# Designing a minibinder against the flagellar protein FliS

The binder covers a mostly helical surface of the flagellar protein FliS from Actinomycetes, where nonpolar side chains lie among polar and charged ones beside a glycine-containing loop. It is a 68-residue minibinder that meets this surface mainly through its third helix.

Target sequence: MSADPRARYLHQRVMTATPGQRVVMLYDRLALDLTRADDALADTVSDVYSAGQHVDHAMQIVAELAGSLRHERGGPADNLASIYYYLLGELTAVRGGATARLAGARDIVGTLRDAWSTAVTSTMAPAAAGAWVG

Starting binder sequence: SIEERKKELIRILRKNLRKIEGISEEEVEEVVKEAEKLLEKEDDPLIIEIIVTIAIAVHKILQKLKQR

Computed backbone of the complex, before any changes:
């Protein structure tokens, strides 16, 4: 929370980084990390180090997303957490040399990214005119 | 209204779940029941969209993983 009284009004303008939009940003970066890892692996064996760095960053993002669910309760949150655990296992295997698993991980990330982006987009256009969202 | 949107989101959820390869009607209704429970207490327009849209994506992914 901001100590500046005008910050409440500015928070509405900075609300482009709402919790939902922040999640979309994390998914965008996650997808980018995995694309960069795939590109690095396609070049040469010497790019395995670069791919590993991208996968490491992707794993940090997945862990952050999973952490945001720690206090969530219910079937959808449990299922999503299971998918995050699965992703971490697949990315760990990619780091260990099982690079064929990267494609499946990218597919899962893309599906989730599209879903989060769709949900956020569904609410943004009506909210552009203020608080009314009918 | 938000309550009308919730009803529409449940119809969307059910329709999209039925399109998932390998999902049974029993599984569809279990997911719908869970979503209705979560939606009942929710009044944030973004959150209700997230509940349904993520449930569809999650179950698409989970069904693919079962088939492997």
């Amino acid at each position: 929370m901001s100590a500046d009284p005008r910050a409440r009004y500015l928070h509405q303008r900075v609300m482009t980084a709402t919790p939902g939009q922040r999640v979309v940003m994390l998914y965008d970066r996650l997808a980018l990390d995995l694309t960069r890892a795939d590109d690095a692996l396609a070049d040469t064996v010497s790019d395995v180090y670069s791919a590993g760095q991208h996968v490491d960053h992707a794993m940090q993002i997945v862990a952050e997303l999973a952490g945001s669910l720690r206090h969530e309760r219910g079937g959808p949150a449990d299922n999503l957490a299971s998918i995050y655990y699965y992703l971490l296992g697949e990315l760990t295997a990619v780091r260990g040399g099982a690079t064929a698993r990267l494609a499946g991980a990218r597919d899962i990330v893309g599906t989730l990214r599209d879903a989060w982006s769709t949900a956020v987009t569904s609410t943004m256009a009506p909210a552009a005119a203020g608080a009314w969202v009918g | 209204s938000i309550e009308e949107r919730k009803k529409e989101l449940i119809r969307i959820l059910r329709k999209n779940l039925r399109k998932i390869e390998g999902i049974s009607e029993e599984e569809v209704e279990e997911v719908v029941k869970e979503a209705e429970k979560l939606l009942e207490k929710e009044d944030d327009p973004l959150i209700i969209e997230i509940i349904v849209t993520i449930a569809i994506a999650v179950h698409k992914i989970l069904q693919k993983l079962k088939q492997r």

All structures and changes in binding described here come from computation, not measurement. Each design makes substitutions in the binder and is compared with the parent sequence, meaning the best design up to that point.

## E to W at position 34

What does a large aromatic side chain do here, in the binder's second helix?

Prediction: The substitution is expected to reduce affinity sharply. E34 only grazes the target's G75, whereas W34 rests against the target's P76. The binder's L38 loses its own contact with P76, although its I50 gains one with the target's A119. The bulky ring may displace existing packing.

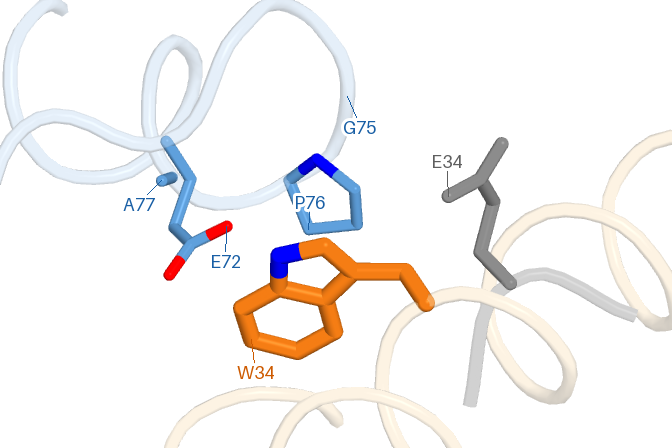
E to W at position 34 near target E72, G75, P76 and A77, with the old side chain gray, the new one orange and target residues blue. Only one of the repeated predictions is pictured each time, with dashes for its possible hydrogen bonds; the text follows the consensus of the predictions, so the two can differ.

## I to F at position 50 and I to M at position 61

How does the third helix respond when these isoleucines become an aromatic residue and a flexible one?

Prediction: A large loss of affinity is expected. In the parent sequence, I50 lies against the target's W116, and I61 sits among the target's I83, I108, T111 and L112. The new design has no reliable modelled pose. Either substitution could disturb the fit, and their effects cannot be separated.

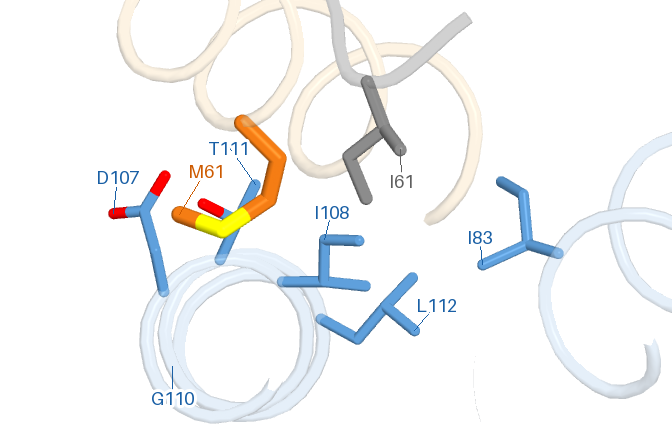
I to M at position 61, laid onto the earlier design's pose, with target I83, I108, T111 and L112.

## I to E at position 47

What follows from placing a negative charge early in the third helix?

Prediction: This substitution is expected to enhance affinity. I47 has no consistent contact with the target, while E47 forms a salt bridge with the target's R73. Trading an unused nonpolar group for a complementary charge plausibly explains the gain. This design becomes the parent sequence.

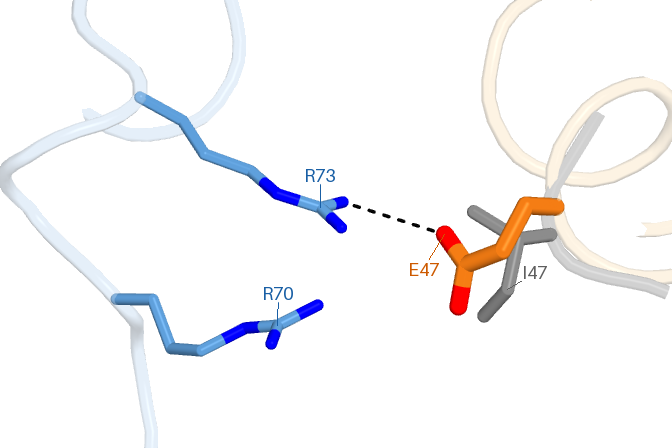
I to E at position 47, with target R70 and R73.

## I to T at position 50 and Q to R at position 67

What happens with a smaller side chain in the interface and a positive charge near the binder's C-terminus?

Prediction: Affinity is expected to stay about the same. T50 keeps the contact that I50 makes with the target's W116, and neither Q67 nor R67 engages the target steadily. The parent sequence is retained.

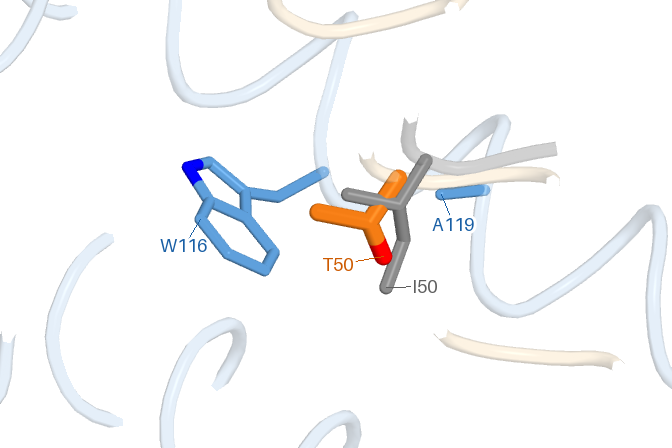
I to T at position 50, with target W116 and A119.

## I to T at position 50

How does this threonine behave on its own?

Prediction: Again, little change in affinity is expected. Threonine is branched like isoleucine and retains a methyl group, which may be enough to cover the target's W116. Nearby, the binder's T53 gains a hydrogen bond to the backbone of target A115 and packing against target A119, without a net benefit. The substitution is not adopted here.

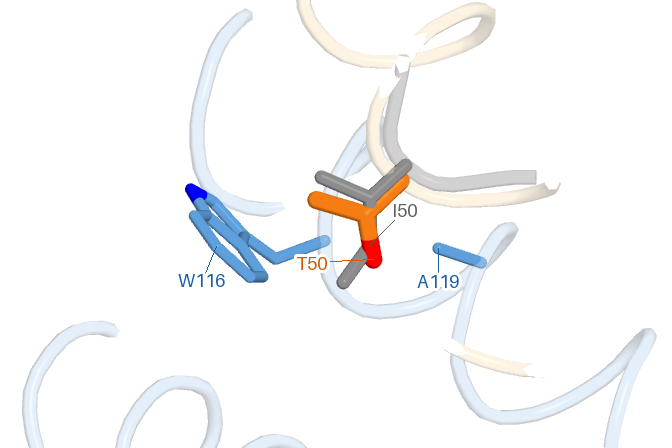
I to T at position 50 as a single substitution, with target W116 and A119.

## E to Q at position 47 and L to E at position 65

What if one end of the third helix loses a negative charge and the other gains one?

Prediction: The pair is expected to reduce affinity greatly. Neutral Q47 loses the salt bridge to the target's R73. L65 lies against the target's Y86, but E65 merely brushes that residue and the target's I108. A carboxylate is a poor partner for such nonpolar surfaces, though either substitution, or both, could account for the loss.

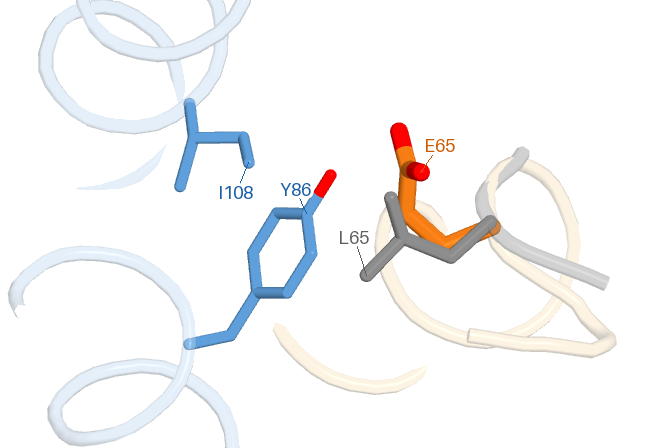
L to E at position 65, with target Y86 and I108.

## I to T at position 50 and T to Y at position 53

What comes of combining threonine with an aromatic residue one helical turn away?

Prediction: Together they are expected to enhance affinity. T50 still meets the target's W116. In the parent sequence T53 contacts the target's A115 and T118, while Y53 lies over T118 and A119. Because T50 alone makes little difference, the tyrosine is the likely source of the gain, perhaps by spreading a broad ring across these small side chains. Both substitutions enter the parent sequence.

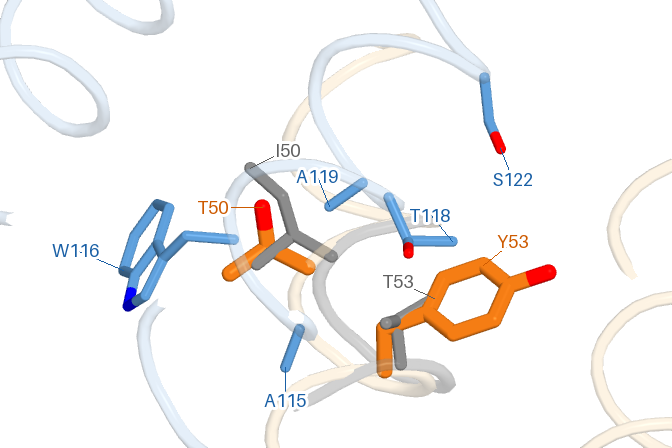
T to Y at position 53 and I to T at position 50, with target A115, W116, T118, A119 and S122.

## E to S at position 34

How does a small, uncharged residue fare beside the target's loop?

Prediction: Affinity is expected to remain much as it is. E34 skims the target's G74 and G75, and S34 skims only G75, while the binder's L46 picks up a contact with target A119. Position 34 seems to contribute little, tolerating a smaller side chain better than bulky tryptophan. The parent sequence keeps E34.

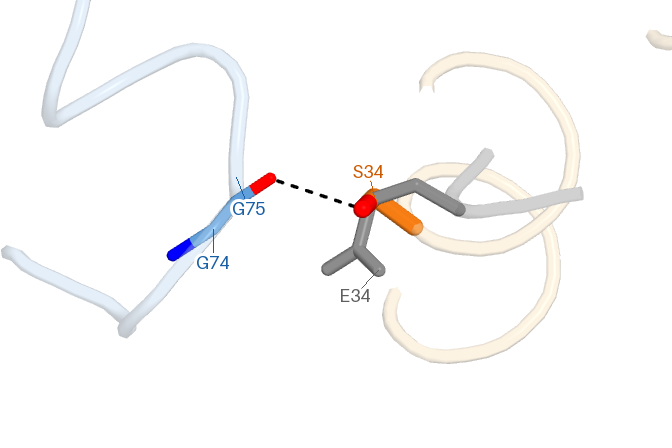
E to S at position 34, with target G74 and G75.

## I to F at position 51 and Y to H at position 53

What is the effect of adding one ring to the third helix and shrinking another?

Prediction: No appreciable shift in affinity is expected. I51 hardly reaches the target's P76, whereas F51 settles against G75 and P76. H53 covers the target's T118 and A119, as tyrosine does, and also reaches A115. Histidine may stand in for tyrosine, or the two substitutions may offset each other. Neither is kept.

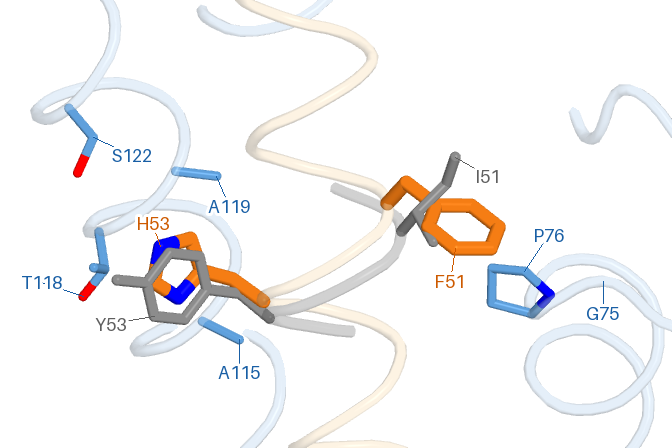
Y to H at position 53 and I to F at position 51, with target G75, P76, A115, T118 and A119.

## L to D at position 38

What happens when a leucine in the second helix becomes short and acidic?

Prediction: The substitution is expected to leave affinity roughly unchanged, and it is not adopted. L38 rests on the target's P76, which D38 only grazes. This contact therefore looks dispensable, suggesting that its loss alone does not explain the result with W34.

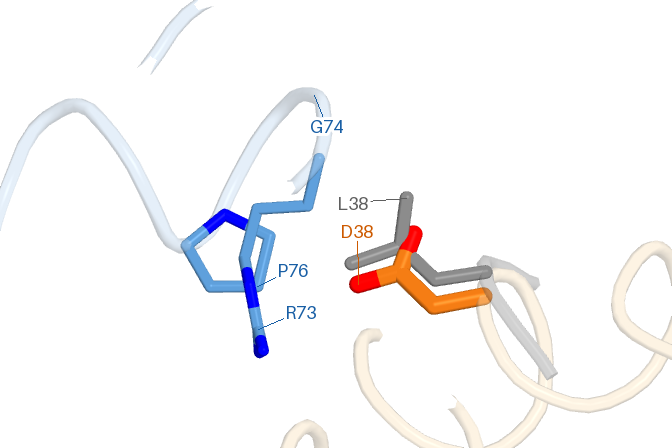
L to D at position 38, with target R73, G74 and P76.

## L to V at position 46

How does a shorter nonpolar residue fare near the start of the third helix?

Prediction: Similar affinity is expected. L46 contacts the target's V120 and T123, while V46 keeps only T123. The salt bridge from the binder's E47 to the target's R73, not steady in the current parent sequence, reappears. Reaching V120 seems optional, and the parent sequence stands.

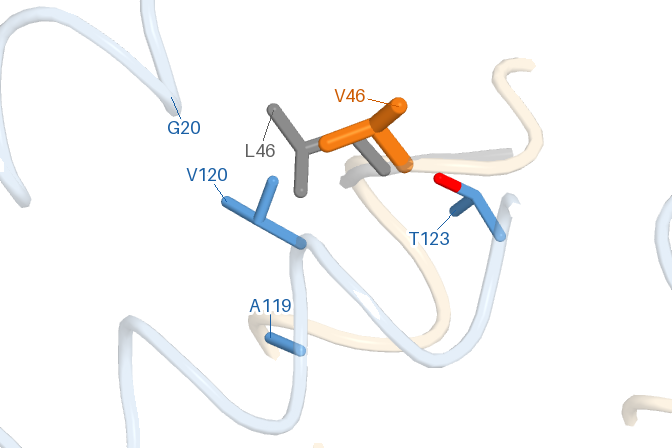
L to V at position 46, with target V120 and T123.

## T to M at position 50

What does a longer, flexible side chain do at this interface position?

Prediction: Affinity is expected to hold steady. M50 lies against the target's W116 just as T50 does. Isoleucine, threonine and methionine all appear able to supply this contact, and T50 stays.

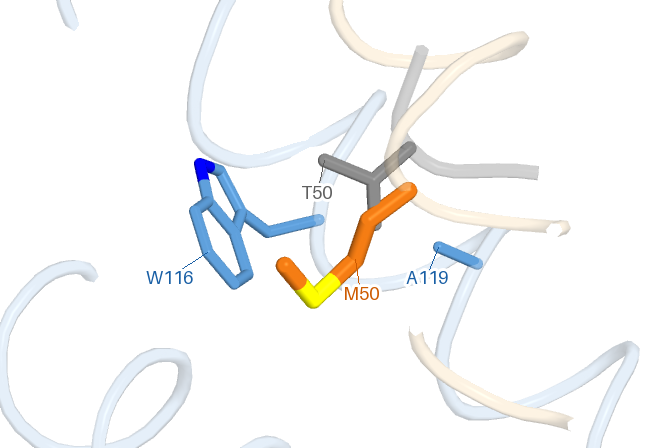
T to M at position 50, with target W116 and A119.

## E to L at position 49 and I to F at position 61

How does the third helix respond to losing a charge and gaining a phenyl ring?

Prediction: These substitutions are expected to reduce affinity severely. In the parent sequence, E49 runs along the target's A119, S122 and T123, and I61 nestles among I83, I108, T111 and L112. The new design yields no trustworthy pose. Both designs that replace I61 share this result, hinting at a shape-sensitive site, but each also carries another substitution.

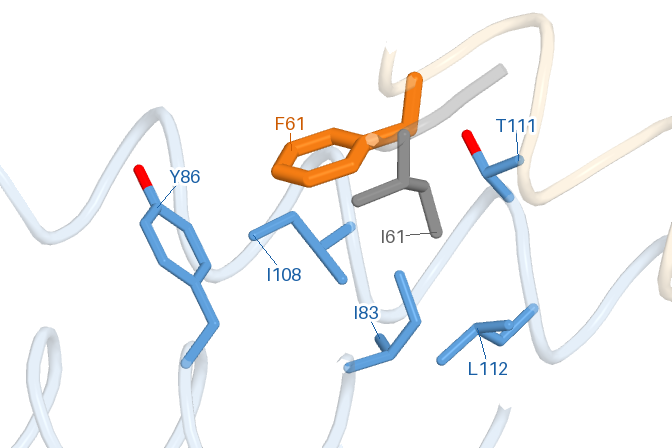
I to F at position 61, with target I83, Y86, I108, T111 and L112.

## A to N at position 57

What follows when an alanine midway along the third helix becomes a larger, polar residue?

Prediction: A steep fall in affinity is expected. A57 lightly touches the target's T111, L112 and A115. N57 presses against T111 and A115, and the binder's V58 loses contact with the target's L80, although the E47 salt bridge to target R73 returns. The amide may wedge the helices apart, and burying it without a hydrogen-bond partner would also be costly.

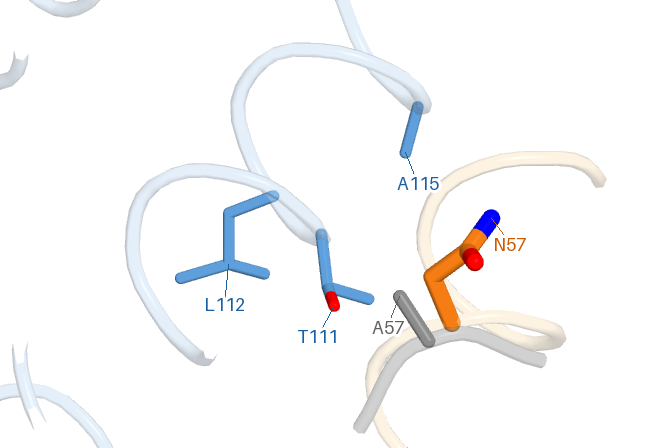
A to N at position 57, with target T111, L112 and A115.

## E to I at position 42 and I to V at position 54

What if a binder loop becomes more nonpolar while an interface isoleucine is trimmed?

Prediction: Affinity is expected to be essentially unaffected. Position 42 has no lasting target contact with either side chain. V54 gives up the contact I54 makes with the target's A115 but keeps W116, which may be sufficient. Neither substitution is carried forward.

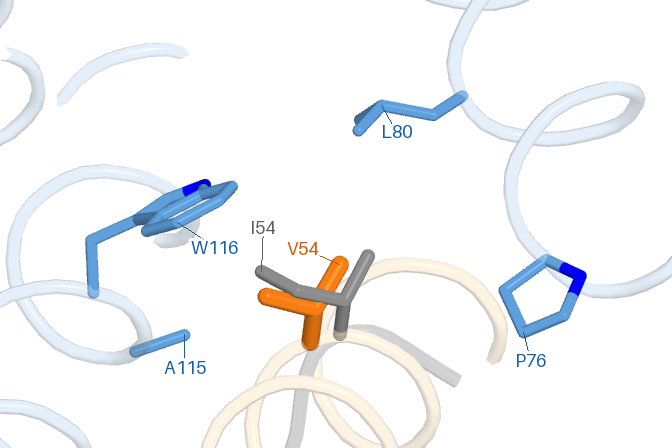
I to V at position 54, with target P76, L80, A115 and W116.

## L to E at position 46

What does an acidic side chain do in place of this third-helix leucine?

Prediction: The expected affinity is about that of the parent sequence, which is retained. E46 loses the contact with target V120, keeps T123 and forms a hydrogen bond to the backbone of target G20. As with valine, the result suggests a forgiving position at the rim of the interface.

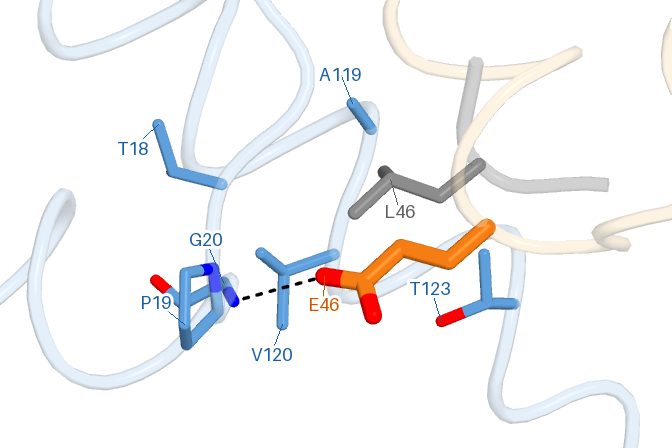
L to E at position 46, with target G20, V120 and T123.

## L to M at position 38 and E to R at position 49

What comes of a conservative exchange in the second helix and a charge reversal in the third?

Prediction: Little difference in affinity is expected. M38 preserves the contact with the target's P76. R49 stays against target A119, leaves S122 and T123, and forms hydrogen bonds to the backbone of T118 and A119. Position 49 apparently does not require a negative charge. The parent sequence is unchanged.

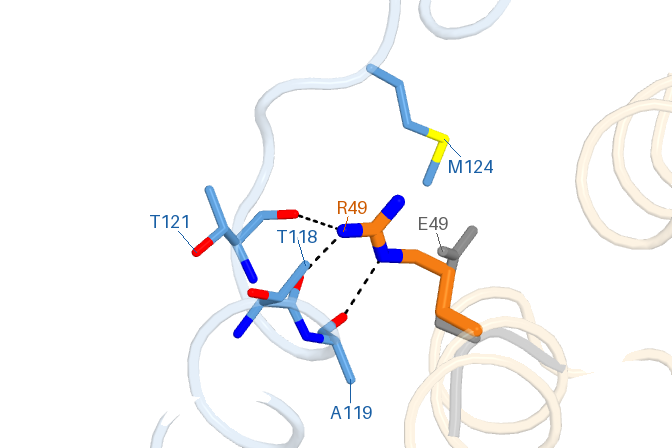
E to R at position 49, with the old binder laid onto the new pose beside target T118 and A119.

## Y to T at position 53 and I to L at position 54

What happens when threonine returns and its neighbour changes its branching?

Prediction: This design is expected to reduce affinity. T53 contacts the target's A115, T118 and A119 and hydrogen bonds to the A115 backbone. L54 keeps target W116 but loses A115, and the binder's L46 gains target A119. The contacts do not readily explain the decline. It fits an advantage for the ring at position 53, though L54 may also contribute.

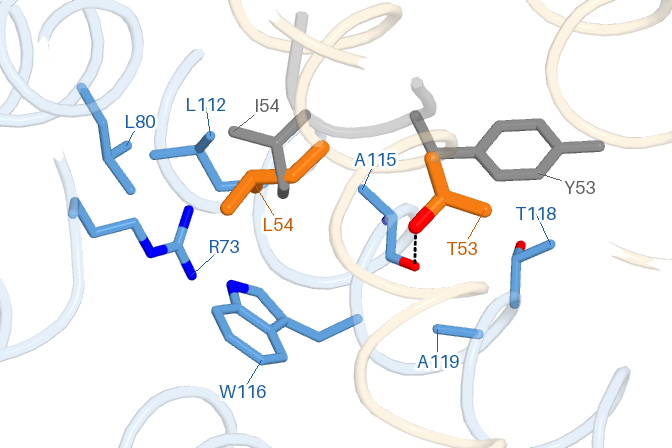
Y to T at position 53 and I to L at position 54, with target A115, W116, T118 and A119.

## The resulting design

The best design carries I to E at position 47, I to T at position 50 and T to Y at position 53. Together these are expected to enhance affinity greatly over the starting binder, and the interface is modelled with confidence.

Final binder sequence: SIEERKKELIRILRKNLRKIEGISEEEVEEVVKEAEKLLEKEDDPLEIETIVYIAIAVHKILQKLKQR

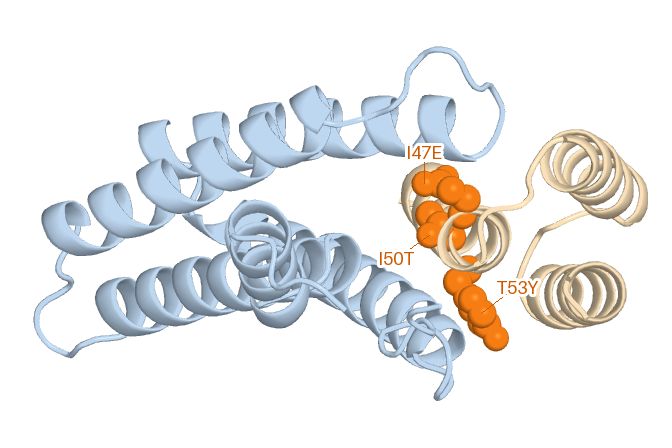
The whole final complex, with the target pale blue, the binder pale orange and side chains that differ from the start as orange spheres.

## What this target wants from a binder

The predictions favor a helix with a closely fitted nonpolar face. The binder's I54 meets target A115 and W116, V58 and L62 cover the region around target N79 and I83, and I61 sits among target I83, I108, T111 and L112. L65 rests on target Y86, and K64 pairs with target D107. Positions 58, 62 and 64 are never varied, so their support comes from modelled contacts alone.

The predicted gains come with an acidic residue at binder position 47, although its salt bridge to target R73 is intermittent, and a ring at position 53 over target T118 and A119. Position 50 accepts several medium-sized side chains against target W116, while positions 38, 46 and 49 appear permissive.

The predictions argue against tryptophan at binder position 34 and for keeping position 57 small, as alanine. More tentatively, since the evidence comes from paired substitutions, they favor preserving isoleucine at position 61 and avoiding a negative charge at position 65.